Q: The target is a ClpA/ClpB-like protein from Dinghuibacter, possibly just one domain of it, and the binder is a 65-residue minibinder.

Target: MPNPFSARAKEVLSFASEEAIRLDDHTLDTEHLLLGLIRQGNNYALTSFRHAHIDLDKLWKEAESASLLRGHSRRKPDLRLPLSRTATKVLERAEREARSLQSALIEPEHLVLALLRHKRNRAARILEQFSLGYEEFLRNLR

Starting design: MTERQRELVRRLEEAMRSVRSADEAQAQVRRFIAFLTEQGLSGEEAYAEGKAFYIILQLKLERQQ

This is the structural model for those sequences.
Amino acid sequence: MPNPFSARAKEVLSFASEEAIRLDDHTLDTEHLLLGLIRQGNNYALTSFRHAHIDLDKLWKEAESASLLRGHSRRKPDLRLPLSRTATKVLERAEREARSLQSALIEPEHLVLALLRHKRNRAARILEQFSLGYEEFLRNLR
Amino acid sequence: MTERQRELVRRLEEAMRSVRSADEAQAQVRRFIAFLTEQGLSGEEAYAEGKAFYIILQLKLERQQ
């Protein structure tokens, strides 16, 4: 049975959608998940980022820049942006990360673990620029 | 759990079971938003919940493939 998303995780998803709309993207992608995470503001993943000495303002700017480098649609963004294939896989992975940590809910930290599990997404590449990997992040969740 | 919370859970579970297409997912999101405004959420609050709900329904659709 899949784990439900926690209230904080749902807020991250909602904020990610809003950021994708603000940036005029066609899809909700992994860099928008990072923006949503920072914007949600009250989650254990951000506490771990601060422990790892990650500058959240710089992280925000990197995630924003990654979105802006994509070509933009002339279509009006709406409430129902499709997920990119990569974001879909990350969100599916987050359920497995929550389950492996025996969590009843998918929390924001499970989204980050899922991002870091696969290096082929833009959010993971950005986090790698800040020298954050899966094992270090997992250790810092304490 | 209040009767309001139970009804919300039922609607979410029914939507998760019934959605077969992106068109159905969009229709379920509209009904969910309408339900939330009936429960007293502002339009802005209801839309925020609807955005998260749409993402969750998209995940379900991808698994049905």

How does the design sit?

A: Every structure here is a model, and every gain or loss in binding is computed rather than measured. The binder lays its third helix along the target. Its Ile55, Ile56 and Leu59 meet a hydrophobic patch formed by target Phe5, Leu13, Leu28, Leu83 and Leu91, while its Gln58 hydrogen-bonds to the backbone of target Leu81 and Leu83. On either side, binder Lys51 and Arg63 form salt bridges with target Glu18 and Glu95, respectively.

Q: Binder Ala52, in helix 3, rests against target Lys10. Quick check on A52Q: predicted gain, loss or wash?

A: A large loss. The binder no longer settles into a reliable position, which suggests too little room for glutamine.

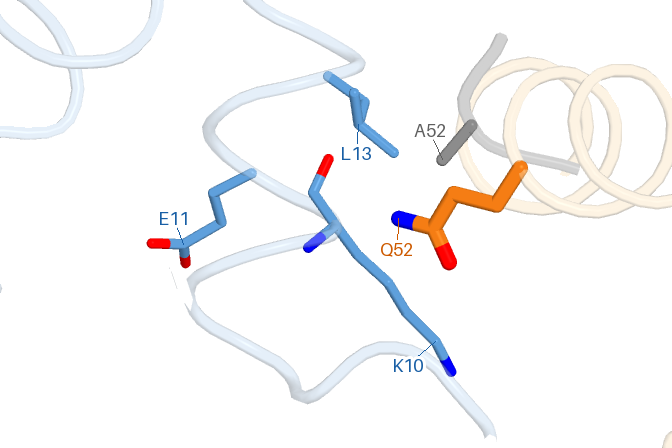
A52Q near target Lys10, Glu11 and Leu13, with the old side chain in gray, the new one in orange and target residues in blue. The close-ups each come from a single predicted structure, whose polar contacts are dashed; the text counts only contacts that most of the models share.

Q: Binder Arg30, in helix 2, has no lasting contact with the target. Is the R30E variant expected to bind more weakly or more strongly?

A: Probably neither, so the starting design stays. Glutamate finds no steady partner either, which may be why reversing the charge matters so little.

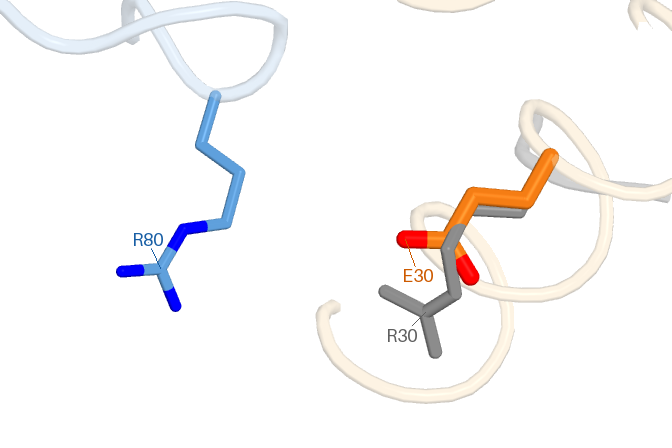
R30E, shown with target Arg80.

Q: Binder Ala48, in helix 3, makes a backbone hydrogen bond to target Ser14. True or false: A48R costs some predicted binding.

A: False; binding is about the same, and the edit is not kept. Arginine retains that bond, touches target Ser14 and Phe15 and pairs with Glu18, while binder Ala52 gains a backbone bond to Ser14. Repulsion from nearby target Arg39 may offset these additions.

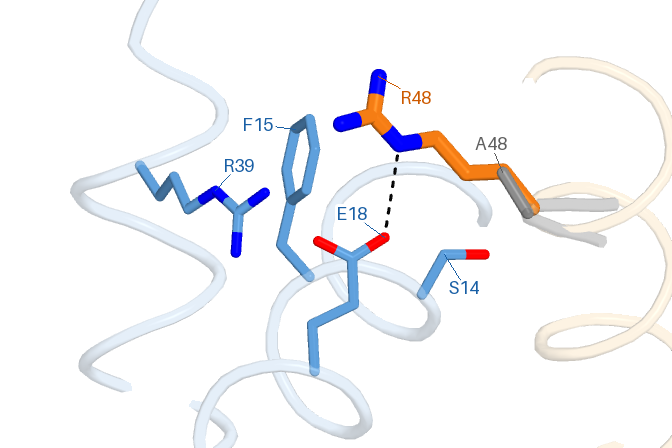
A48R among target Ser14, Phe15, Glu18 and Arg39.

Q: Back at binder Ala52, beside target Lys10, is A52E predicted to be an improvement?

A: No, a long step backward, with no dependable binding pose. Glutamate could in principle pair with lysine, but it fares like glutamine, pointing to size as the problem.

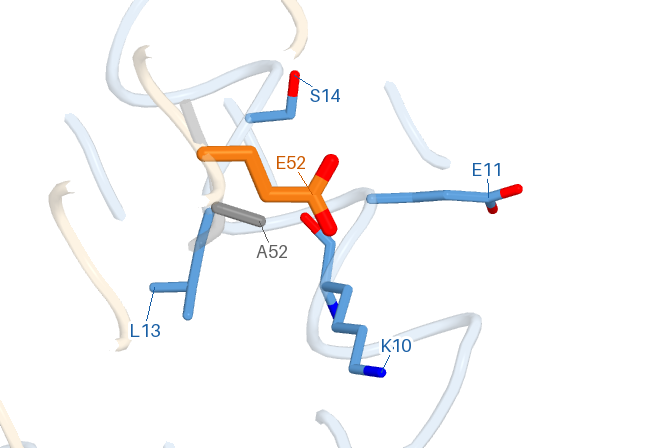
A52E beside target Lys10, Glu11, Leu13 and Ser14.

Q: Binder Gln26, in helix 2, lies against target Arg80. Is Q26Y a computed gain, loss or wash?

A: A gain, making this the best design so far. Tyrosine keeps the Arg80 contact and also reaches target Leu79. Its broad ring probably covers this loop better than glutamine does.

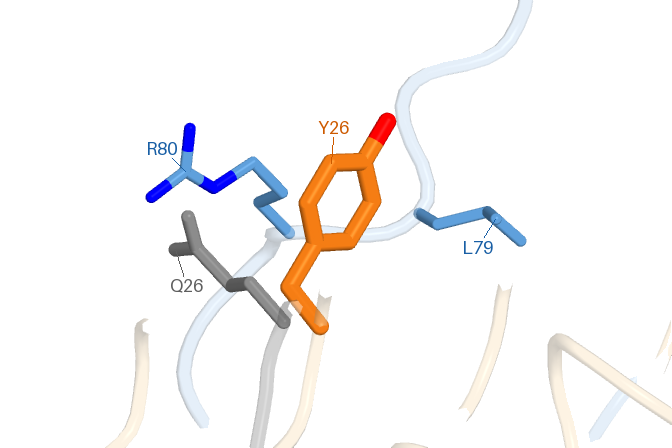
Q26Y with target Leu79 and Arg80.

Q: Binder Gly50, in helix 3, only grazes target Leu79. Would adding G50L weaken or strengthen predicted binding?

A: Weaken it greatly; the model cannot place the binder with confidence. So slight a contact explains little, though leucine might crowd the binder's own helices.

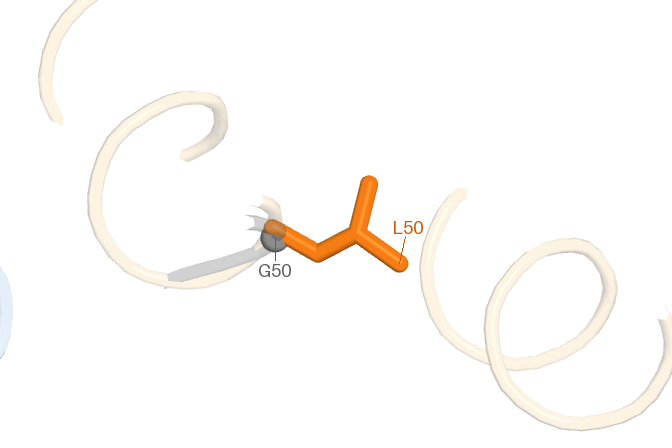
G50L, with no target residue close enough to be drawn.

Q: Binder Lys51, in helix 3, touches target Ser14, Ser17 and Leu79 and forms the salt bridge with Glu18. True or false: K51L costs predicted binding.

A: True. Leucine still touches both serines and Leu79 but loses Glu18 altogether. A new contact between binder Glu13 and target Pro2 does not compensate, so the charge pairing seems valuable.

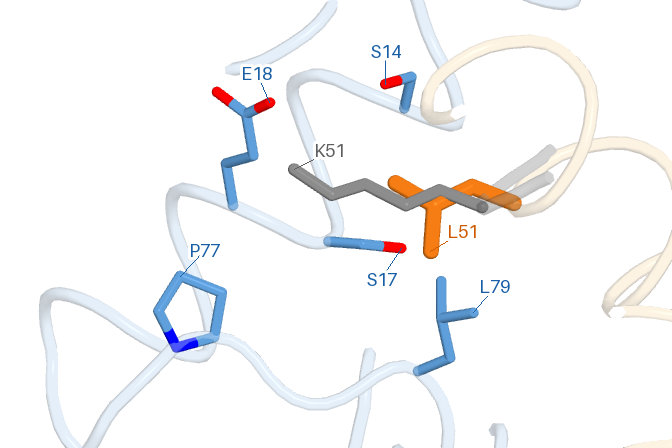
K51L with target Ser14, Ser17, Glu18 and Leu79.

Q: Binder Leu59, in helix 3, nestles among target Phe5, Leu83, Thr88 and Leu91. Is L59R predicted to improve on the best design so far?

A: No, it is far worse, and no convincing complex emerges. Burying a charge in this mostly oily pocket is probably costly.

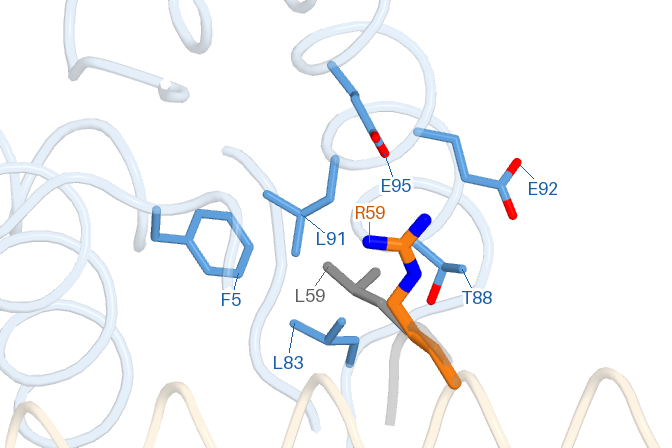
L59R amid target Phe5, Leu83, Thr88 and Leu91.

Q: And L59G, which removes the side chain from that same pocket: predicted gain, loss or wash?

A: A large loss, again with the binder's placement uncertain. Glycine presumably leaves the pocket empty, and it also tends to destabilize helices.

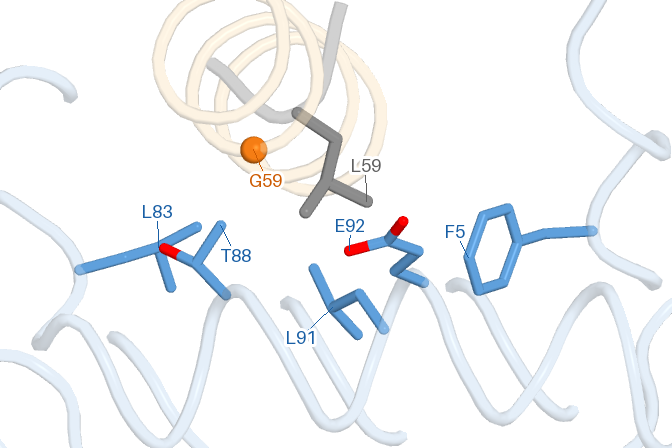
L59G with target Phe5, Leu83, Thr88 and Leu91.

Q: Would L59M, with another hydrophobic side chain in leucine's place, be expected to bind more weakly or more strongly?

A: More weakly. Methionine touches target Leu91 and Glu92 but gives up Phe5, Leu83 and Thr88, and binder Arg63 switches its salt bridge from target Glu95 to Glu92. The pocket appears to favor leucine's branched shape as well as its hydrophobicity.

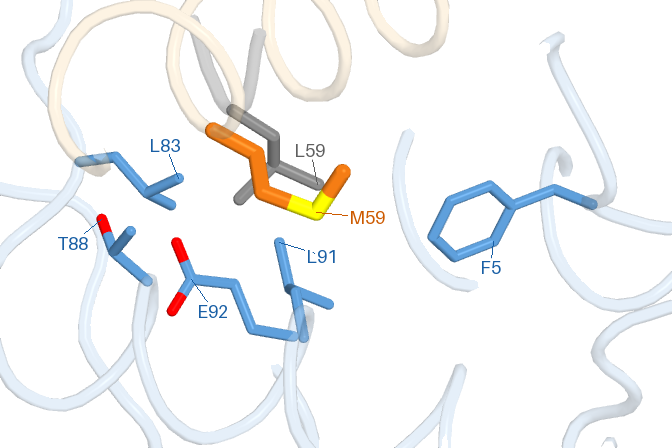
L59M with target Phe5, Leu83, Thr88, Leu91 and Glu92.

Q: With Tyr26 in place, binder Ala52 still meets target Lys10. True or false: A52Q costs predicted binding in this setting.

A: True, and heavily. Once more there is no trustworthy pose, so the improvement on helix 2 apparently does nothing to relieve crowding here.

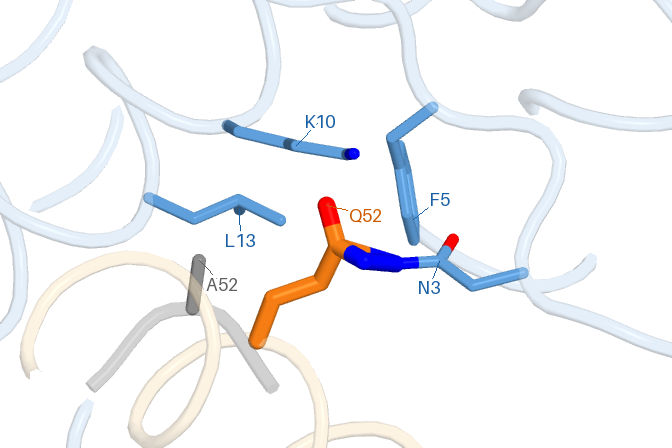
A52Q near target Asn3, Phe5, Lys10 and Leu13.

Q: Binder Glu62, in helix 3, leans on target Thr88. Is E62R a predicted improvement?

A: No, it is roughly equal and is not carried forward. Arginine keeps the contact and adds hydrogen bonds to target Thr88 and the Leu83 backbone. Such bonds may merely replace ones made with water, and the position seems to accept either charge.

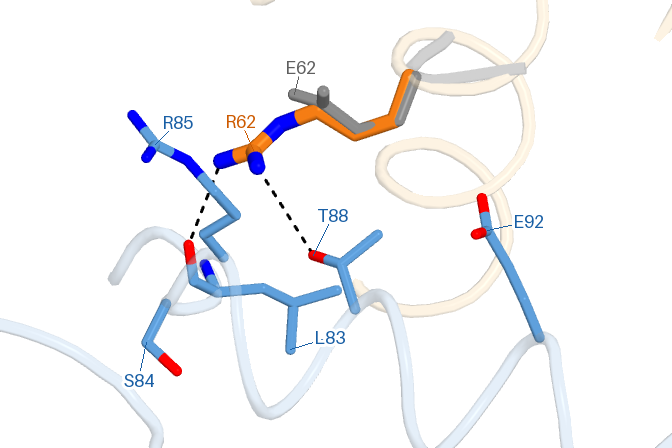
E62R with target Leu83 and Thr88.

Q: Binder Tyr26 covers target Leu79 and Arg80. Quick check on Y26F: computed gain, loss or wash?

A: A wash, so tyrosine stays. Phenylalanine touches the same residues, suggesting that the ring does the work and the hydroxyl is dispensable.

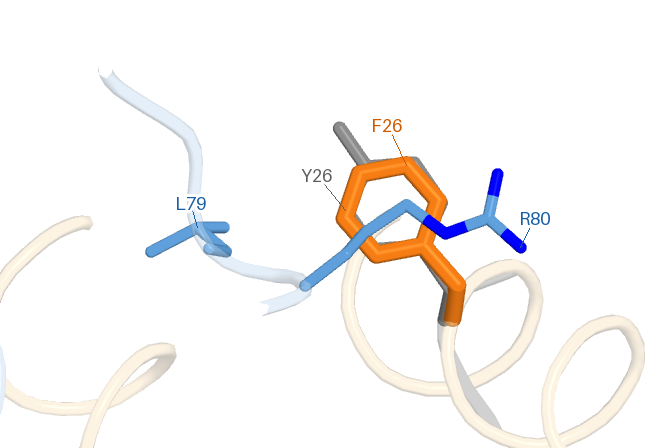
Y26F against target Leu79 and Arg80.

Q: Binder Lys51 pairs with target Glu18 and contacts Ser14, Ser17 and Leu79. Would K51R make predicted binding weaker or stronger?

A: Stronger, and it joins Q26Y in the best design so far. Arginine preserves those interactions and adds hydrogen bonds to the side chain and backbone of target Ser14. Its guanidinium group likely helps by supplying the charge that leucine lacks and more hydrogen-bonding options than lysine.

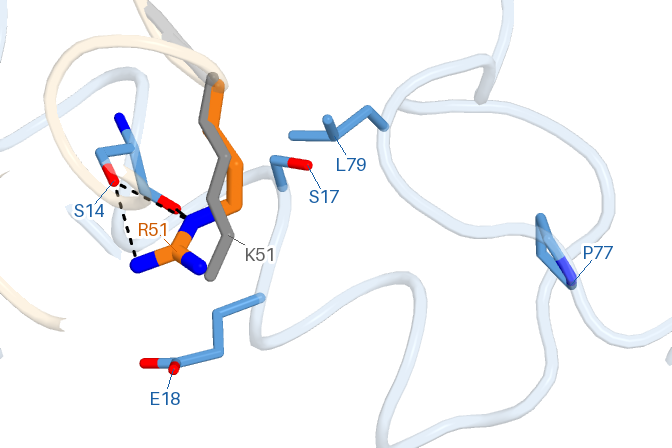
K51R with target Ser14, Ser17, Glu18 and Leu79.

Q: Binder Ile55, in helix 3, fits against target Leu13, Leu28 and Leu83. True or false: I55W costs predicted binding.

A: True, a great deal of it. The model finds no clear way to seat the binder, probably because tryptophan is too bulky for the space between these leucines.

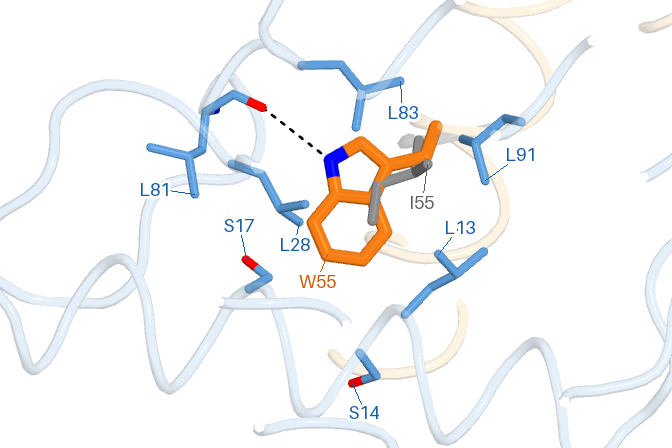
I55W among target Leu13, Leu28 and Leu83.

Q: Binder Ala48 still makes its backbone bond to target Ser14. Is A48R predicted to improve the design that now carries Q26Y+K51R?

A: Yes, by a wide margin, and it becomes the best design so far. Arg48 shows only that same backbone bond, so the contacts do not explain the gain. Since the edit is neutral in the starting design, its effect seems to depend on Tyr26, Arg51 or both.

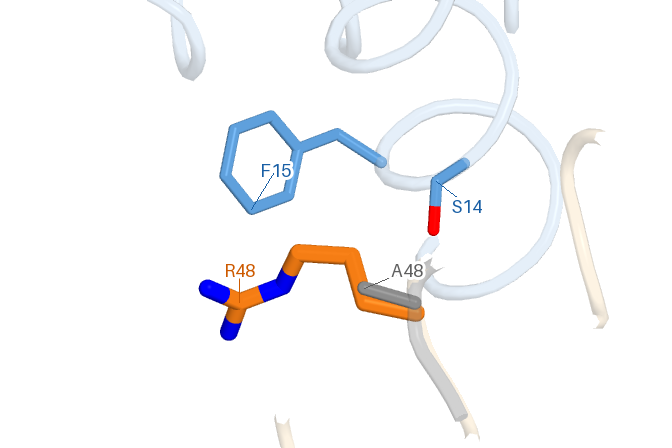
A48R with target Ser14 and Phe15.

Q: Returning to binder Ile55, against target Leu13, Leu28 and Leu83, is I55V a predicted gain, loss or wash?

A: A loss. The shorter valine no longer reaches target Leu28, and binder Glu13 and Glu49 lose salt bridges that the best design so far makes with target Lys10. Taken with tryptophan, this suggests a pocket that is sensitive to both underfilling and overfilling.

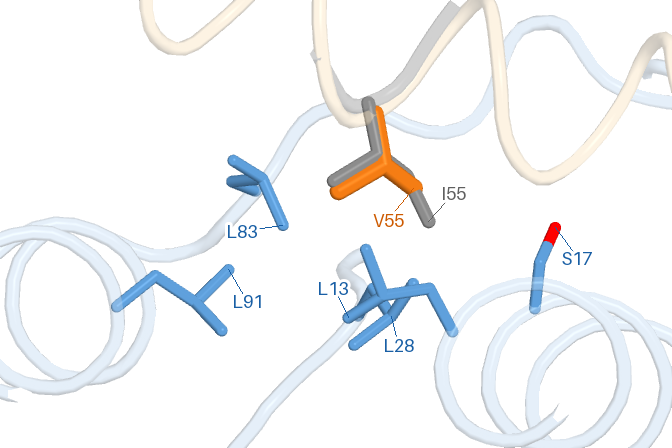
I55V with target Leu13, Leu28 and Leu83.

Q: Which design comes out best overall?

A: The one carrying Q26Y+A48R+K51R, which has a confidently modelled interface and is predicted to bind far better than the start.

Final design: MTERQRELVRRLEEAMRSVRSADEAYAQVRRFIAFLTEQGLSGEEAYREGRAFYIILQLKLERQQ

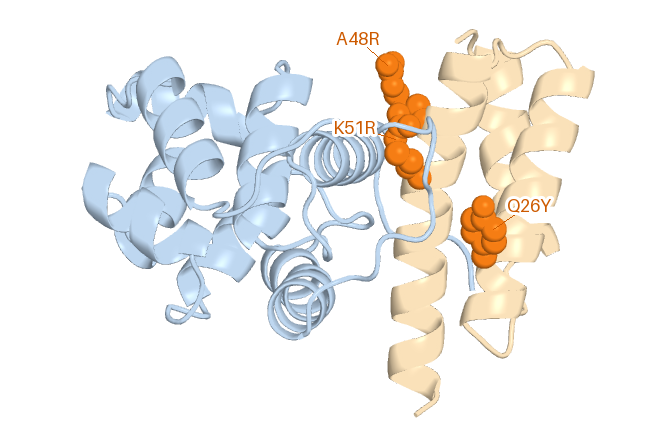
The whole final complex, with the target in pale blue, the binder in pale orange and the side chains changed by Q26Y+A48R+K51R as orange spheres.

Q: What does this target want from a binder?

A: The predictions favor a helix that fits the hydrophobic patch closely, with isoleucine at binder position 55, leucine at 59 and a small residue, alanine, at 52. Around that core they favor arginine at 51 for target Ser14 and Glu18, an aromatic ring at 26 for target Leu79 and Arg80, and arginine at 48 once those two are present.

Binder Gln58 holds the target's loop backbone, Arg63 pairs with target Glu95, and Glu13 and Glu49 pair with target Lys10, though no variant tests these positions directly. Positions 30 and 62 tolerate a charge reversal. The predictions argue against added bulk at 50 or 52, an uncharged side chain at 51, a larger or smaller one at 55, and a charge, a gap or even methionine at 59.